Client: The target is a bacterial siroheme decarboxylase: MDSKTKKVLSELQDGFKLETKPFTRIAKELNTTEEEVIDIIKDSLNSGIVRRIGLAVRPEKIGFEENALIAWQVSQDKIEEVGEDLAKINEISHCYERDCPPNWPYNLFTMVHTKSAQDLERLIEDIKNKHNLSNYKVYRTKKEFKKTSMRYFND

The starting minibinder is: MSPFALVREFPGEGYLYVSSEDVKPSDIKNEEDLKKLARKIAKALVKIIKKMPPSQKKEAIEEAAIALKQLVDLFGKMLKRSKEKN

Predicted complex (target, then binder):
């Protein structure tokens, strides 16, 4: 993937500024034409480098009142299926597997956003029953000290 | 680079995606397809905004309108570029 394509896609990764002519600005920064920027975006969608472009809404704009990290124990033979299924749930913003230190069985982690504690409990019960999971911990957010990046690849 | 890139309205926040998985440039063949896309996304945005606290609805409506306009403009430009190359 060439450097111009990488630069255009990096502008999309963080979203557009709410401005009248974002493609004109991007073209100017890359010393190219708006037409080339649009062609790069179109080709990237067609090739599958970019899976989709759409609108994202912050959870607090839709009234979510409960934020929780849930740590699940999932057997290795089920981890891929469970992880992929949980990643499809609208209330889950992040779903990832991590290596376990000694004596720590929780290997699948979900950041969950619901409107209430009751909705959170209902969602947990649905996941438990669907995937027959019995061992999990719920860590409710008390205070958020930093919210600078919600990137999927923060490493 | 992620294998999918998103139009991200608010970097650093959690995300709920409205209608990103059903649209490719090839799905937009004319202006009527673009209007259908805009209506589909607007309907989804209305459903989401209705769930918001009243104090947030005005700002959410204003931001959603701008973001929808930007998305429609992007696909509109893609449509024009396809016609010019044919």
């Amino acid at each position: 993937m060439d450097s111009k394509t990488k630069k255009v896609l990096s502008e999309l990764q963080d979203g557009f500024k709410l401005e009248t002519k974002p493609f004109t600005r991007i073209a100017k920064e890359l010393n190219t034409t708006e037409e080339e920027v649009i062609d790069i975006i179109k080709d990237s969608l067609n090739s599958g480098i970019v899976r989709r472009i759409g609108l994202a809404v912050r959870p607090e704009k839709i009234g979510f009142e409960e934020n929780a990290l849930i740590a699940w124990q999932v057997s290795q033979d089920k981890i891929e299926e469970v992880g992929e299924d949980l990643a499809k749930i609208n209330e889950i913003s992040h779903c990832y597997e991590r290596d376990c230190p000694p004596n720590w069985p929780y290997n699948l982690f979900t950041m969950v956003h619901t409107k209430s504690a009751q909705d959170l409990e209902r969602l947990i019960e649905d996941i438990k029953n669907k995937h027959n999971l019995s061992n999990y911990k719920v860590y409710r957010t008390k205070k958020e000290f930093k919210k600078t990046s919600m990137r999927y690849f923060n490493d | 680079m992620s294998p999918f890139a998103l139009v991200r309205e608010f970097p650093g926040e959690g995300y709920l995606y409205v209608s990103s998985e059903d649209v490719k440039p090839s799905d937009i063949k004319n202006e009527e397809d673009l209007k259908k896309l805009a209506r589909k996304i607007a309907k989804a945005l209305v459903k989401i905004i209705k769930k918001m606290p009243p104090s947030q609805k005005k700002e959410a409506i204003e931001e959603a309108a701008i973001a929808l306009k930007q998305l429609v403009d992007l696909f509109g430009k893609m449509l024009k570029r396809s016609k010019e190359k044919n």

Consultant: All structures here, and the effects of every swap, are computed predictions rather than measurements.

Client: Are the binder swaps A5V, L6F and S82K together likely to make it stickier toward the target?

Consultant: No, it is predicted to be far less sticky. In the binder's first strand, Ala5 has no steady contact and Leu6 grazes target Leu12 and Gly15, while Ser82, in its second helix, hydrogen-bonds to target Lys42. The variant cannot be placed reliably, so the cause is unclear. The start remains the parent sequence.

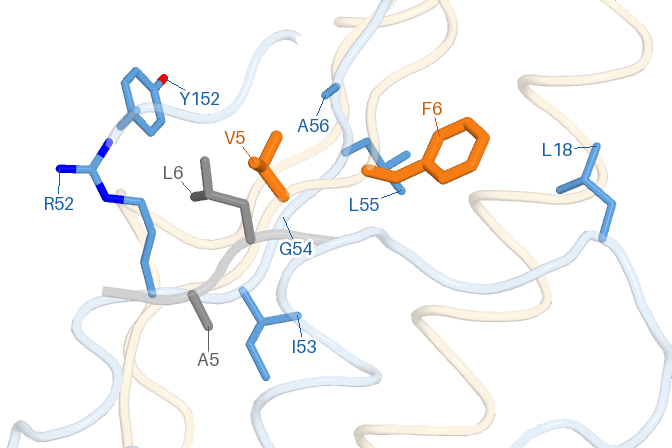
L6F and A5V overlaid on the parent's pose near target Ile53, Gly54 and Leu55, with old side chains gray, new ones orange and target residues blue. Here and below, any dashes link polar atoms that lie close in one sampled model; some don't hold up in repeat predictions, and the text doesn't count them.

Client: Would A5L, G12Q and L68S be a gain or a loss for binding?

Consultant: A large predicted loss. Binder Ala5 and loop residue Gly12 have no steady partners, and Leu68 only brushes target Leu55. Serine might weaken the second helix, but the variant has no dependable docking to show that.

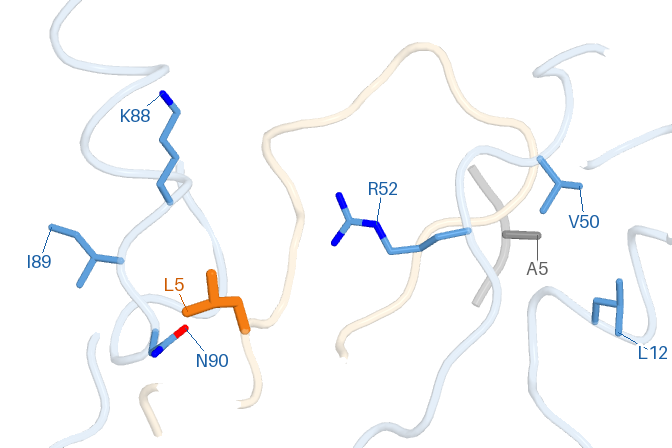
A5L overlaid on the parent's pose, with target Leu12, Val50 and Arg52.

Client: True or false: the V7K, M52W and L71T variant would outperform the parent sequence.

Consultant: False, it is predicted to underperform badly. In the parent, Val7 makes a backbone hydrogen bond with target Gly54, Met52 rests on target Ile62, and Leu71 covers target Ile53 and Leu55. Bulky tryptophan or small, polar threonine could spoil those hydrophobic fits, though the variant's position is too uncertain to tell.

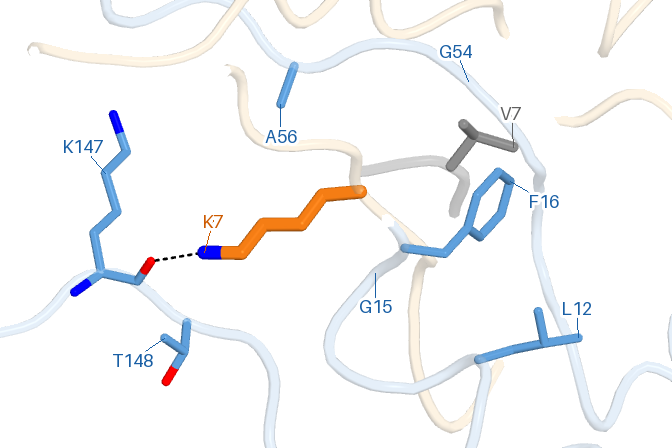
V7K with target Gly15, Gly54 and Ala56.

Client: Is V7K alone likely to make the binder stickier?

Consultant: Yes, it is predicted to be stickier. Lys7 keeps the strand's backbone bond to target Gly54 and adds contact with target Ala56, plausibly through the hydrocarbon part of its side chain. Elsewhere, binder Ser2 reaches target Leu18 and binder Glu13 bonds to target Ser149. This suggests the previous loss involved M52W, L71T or both. V7K joins the parent sequence.

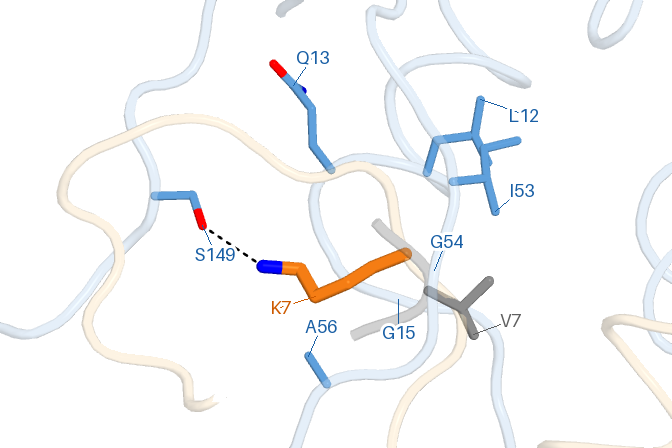
V7K with target Ile53, Gly54 and Ala56.

Client: Would A5Q be a gain or a loss?

Consultant: Neither one, by prediction. Binder Ala5 now pairs with the backbone of target Ala56. Glutamine preserves that bond and also touches target Gly15, but the extra contact brings no clear benefit, so alanine stays.

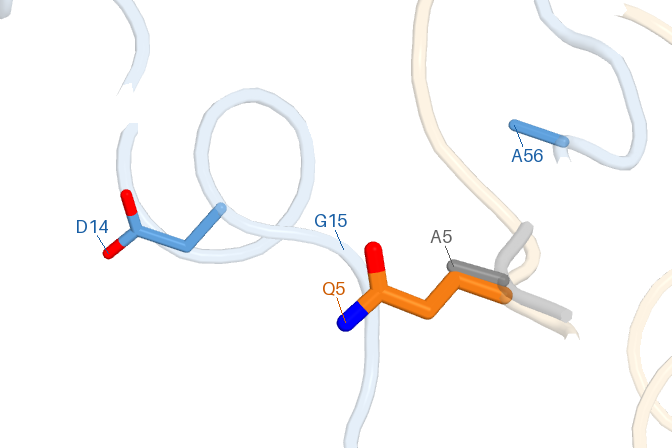
A5Q with target Asp14, Gly15 and Ala56.

Client: True or false: G14N, M52V and I66K would beat the parent sequence.

Consultant: False, predicted binding is far worse. Binder Gly14 sits in a loop skimming target Pro59, Met52 meets target Ile62, and Ile66 lies against target Leu18 and Glu19. Lost loop flexibility or poorer hydrophobic contact could matter, but no credible complex emerges to separate them.

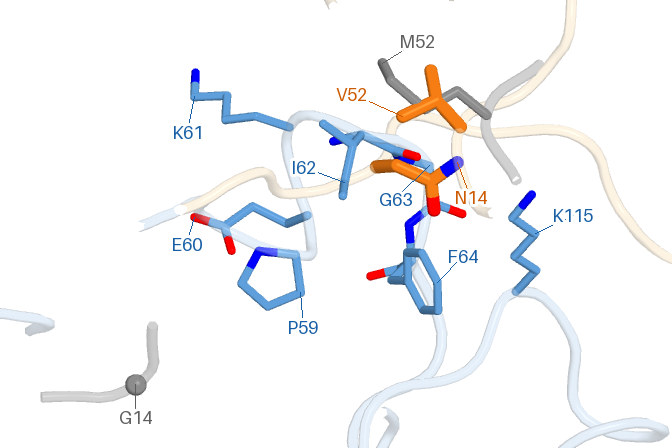
G14N and M52V overlaid on the parent's pose, with target Pro59 and Ile62.

Client: Is L16N likely to make the binder stickier?

Consultant: No, it is expected to be much less sticky. The binder's loop residue Leu16 shares a backbone bond with target Val57 and leans on target Pro59 and Ser93. Asparagine offers less hydrophobic surface, but could make the same backbone bond. With the variant's placement unresolved, the contacts leave this loss unexplained.

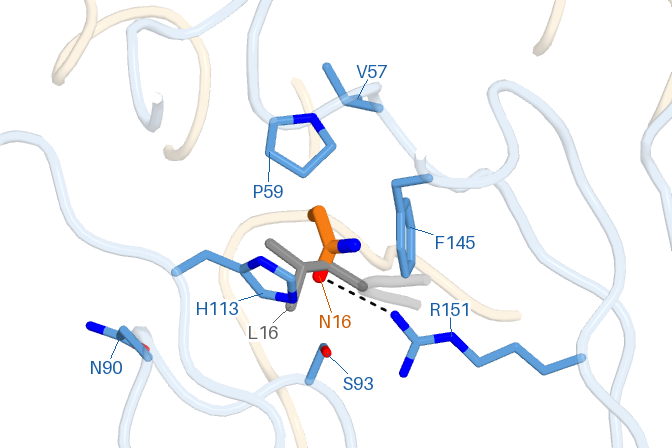
L16N with target Val57, Pro59 and Ser93.

Client: Would D22Q, K24W and K85Y be a gain or a loss?

Consultant: A large computed loss. Binder Asp22 forms a salt bridge with target Arg52, and binder Lys85 another with target Asp39, while Lys24 hardly reaches target Arg51. Neutral replacements cannot keep either bridge, a plausible cause, though the variant gives no trustworthy structure and tryptophan may contribute.

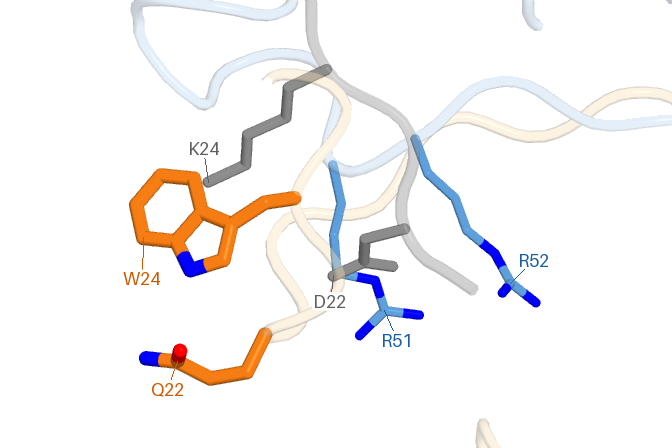
D22Q and K24W overlaid on the parent's pose, with target Arg51 and Arg52.

Client: True or false: L16Y, Y17S and L74M would outperform the parent sequence.

Consultant: False, the variant is predicted to fall far short. Besides enlarging binder Leu16, it removes the Tyr17 ring beside target Ala56 and reshapes Leu74, which nestles among target Phe23, Ile41 and Ile53. Any of these could disturb the fit, and no settled arrangement shows which.

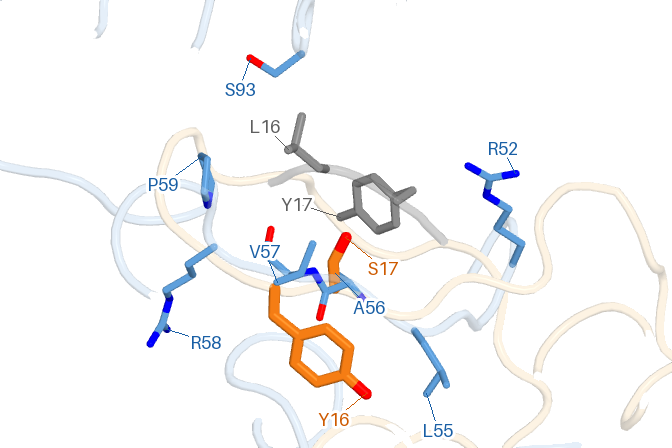
L16Y and Y17S overlaid on the parent's pose, with target Ala56, Val57 and Pro59.

Client: Is K77M likely to make the binder stickier?

Consultant: No, the prediction is less sticky. Lys77, in the binder's second helix, touches target Ile38 and forms a salt bridge with target Glu34. Methionine keeps the former contact and adds target Phe23, but loses the bridge. The charge seems worth more than the added packing, although some distant contacts also disappear.

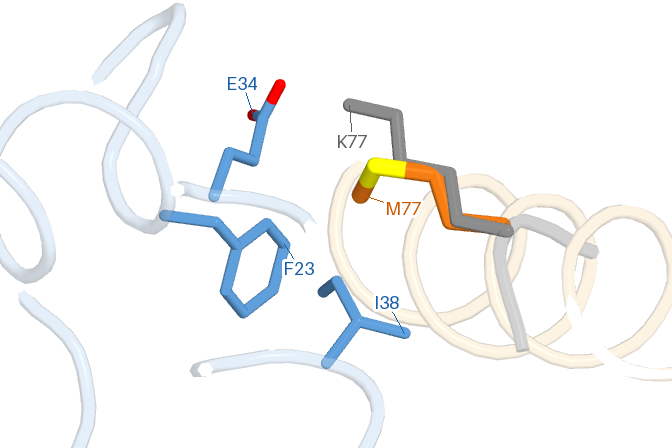
K77M with target Phe23, Glu34 and Ile38.

Client: Would R8I, L16N and Y17F be a gain or a loss?

Consultant: A predicted gain. Like Arg8, binder Ile8 touches target Leu12 and Val50, but it trades target Gln13 and a backbone bond for target Ile53, plausibly suiting this greasy patch. Phe17 extends the old contact with target Ala56 to target Arg52, Gly54 and Leu55. Asn16 keeps the backbone bond to target Val57, so its harm when alone evidently depends on context. No single swap can take the credit, and all three enter the parent sequence.

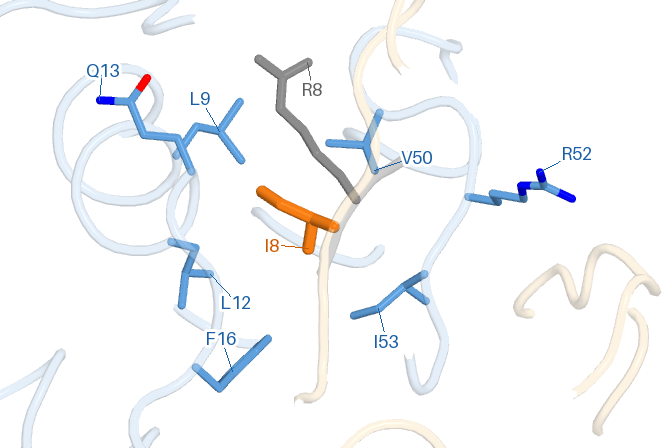
R8I with target Leu12, Val50 and Ile53.

Client: True or false: P3L, A5Q and L71Y would outperform that parent.

Consultant: True, the variant is predicted to bind better. Binder Leu3 keeps proline's contacts with target Arg58 and Lys61. Gln5 retains the pairing with target Ala56, touches target Gly15, and now hydrogen-bonds to the backbones of target Asp14 and Phe16. The broader Tyr71 covers target Gly54 as well as Leu55. Since A5Q makes little difference alone in the earlier parent, its companions or the new background probably matter. All three carry forward.

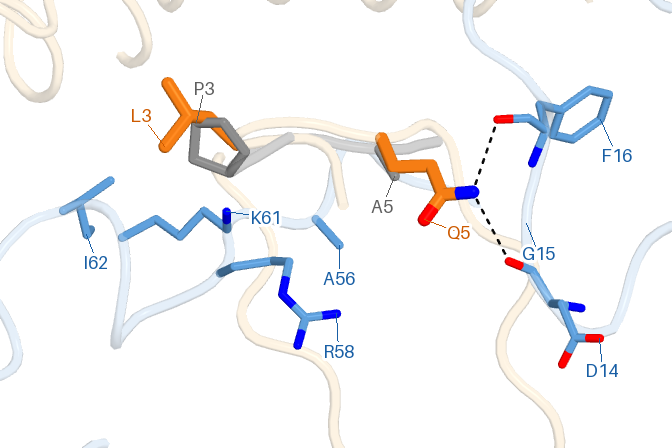
A5Q and P3L with target Asp14, Phe16, Arg58 and Lys61.

Client: Are K51D, Q70I and S82Y likely to make the binder stickier?

Consultant: No, it is modelled as less sticky. Binder Gln70 hydrogen-bonds to the backbones of target Lys17 and Glu19. Isoleucine cannot, though it lies against target Leu18, Pro22 and Phe23. The swaps at binder Lys51 and Ser82 give up only faint contacts with target Lys115 and Lys42. The missing hydrogen bonds are a reasonable suspect, but Q70I is not isolated.

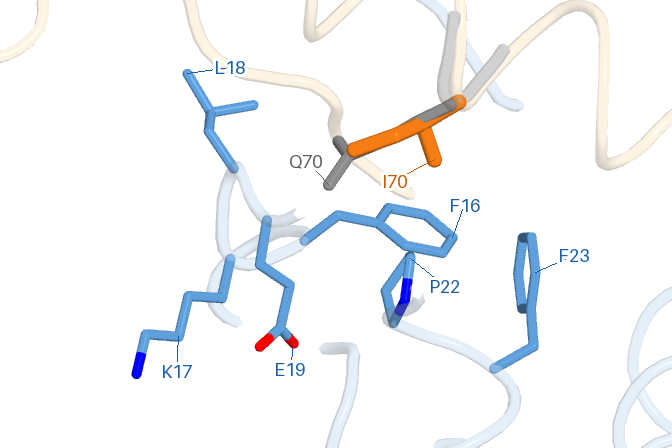
Q70I with target Lys17, Leu18, Glu19 and Pro22.

Client: Would F4N, I8E and F17Y be a gain or a loss?

Consultant: A heavy loss in predicted binding. Binder Phe4 loses its ring beside target Val57, Glu8 brings a charge to where isoleucine meets target Leu12, Val50 and Ile53, and Tyr17 restores a hydroxyl near the target strand. Each adds polarity at a packing site, which may be the trouble, but the variant has no convincing bound position.

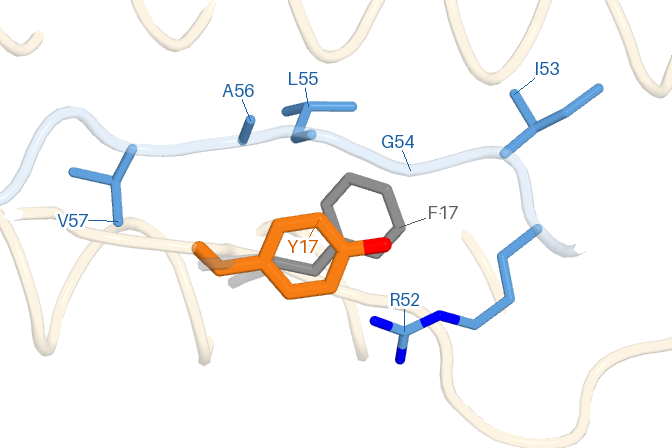
F17Y overlaid on the parent's pose, with target Arg52, Gly54, Leu55 and Ala56.

Client: True or false: S82E would outperform the parent sequence.

Consultant: False, the two are predicted to roughly tie. Binder Ser82 only grazes target Lys42, whereas glutamate forms a salt bridge with it. Binder Lys85, however, loses its bridge to target Asp39 and sits near the like-charged target Lys42, so the effects may cancel. Serine stays.

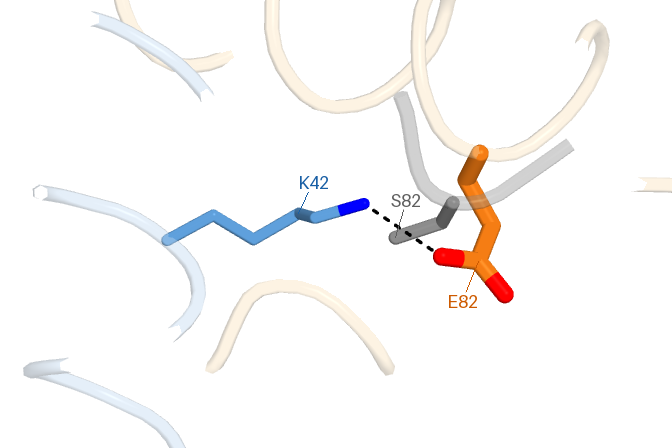
S82E with target Lys42.

Client: Which design is best overall?

Consultant: The one carrying P3L, A5Q, V7K, R8I, L16N, Y17F and L71Y, with a confidently modelled interface and far better predicted binding than the start: MSLFQLKIEFPGEGYNFVSSEDVKPSDIKNEEDLKKLARKIAKALVKIIKKMPPSQKKEAIEEAAIALKQYVDLFGKMLKRSKEKN

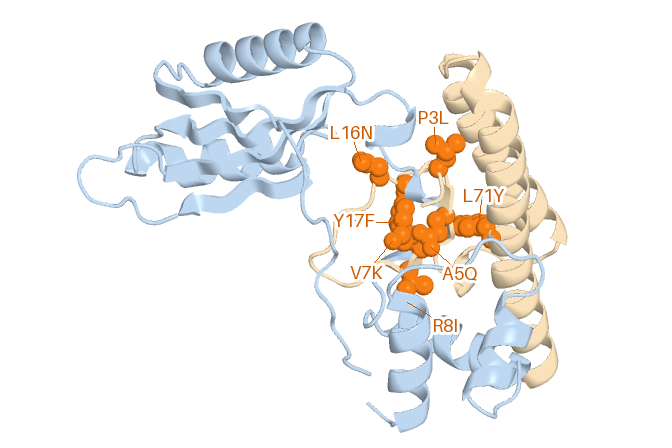
The final complex, with the target pale blue, the binder pale orange and side chains that differ from the start as orange spheres.

Client: What does this target want from a binder?

Consultant: The predictions favor backbone pairing along target Arg51 to Arg58, supplied by binder positions 3, 5, 7, 9, 16 and 18. Around it they favor hydrophobic and aromatic side chains: Ile8 against target Leu12, Val50 and Ile53, Phe17 and Tyr71 over target Gly54 and Leu55, and Leu74 by target Phe23 and Ile41. Support for these comes from combined swaps, whereas Lys7 helps on its own.

They also favor well-placed polar groups, with binder Gln70 bonding to the target's loop backbone and Lys77 facing target Glu34. Avoid trading those for hydrophobic contact, and be wary of adding polarity at binder positions 4, 8 and 17 together, or of removing the charges of Asp22 and Lys85 together. Asparagine at binder position 16 is tolerated here only alongside Ile8 and Phe17.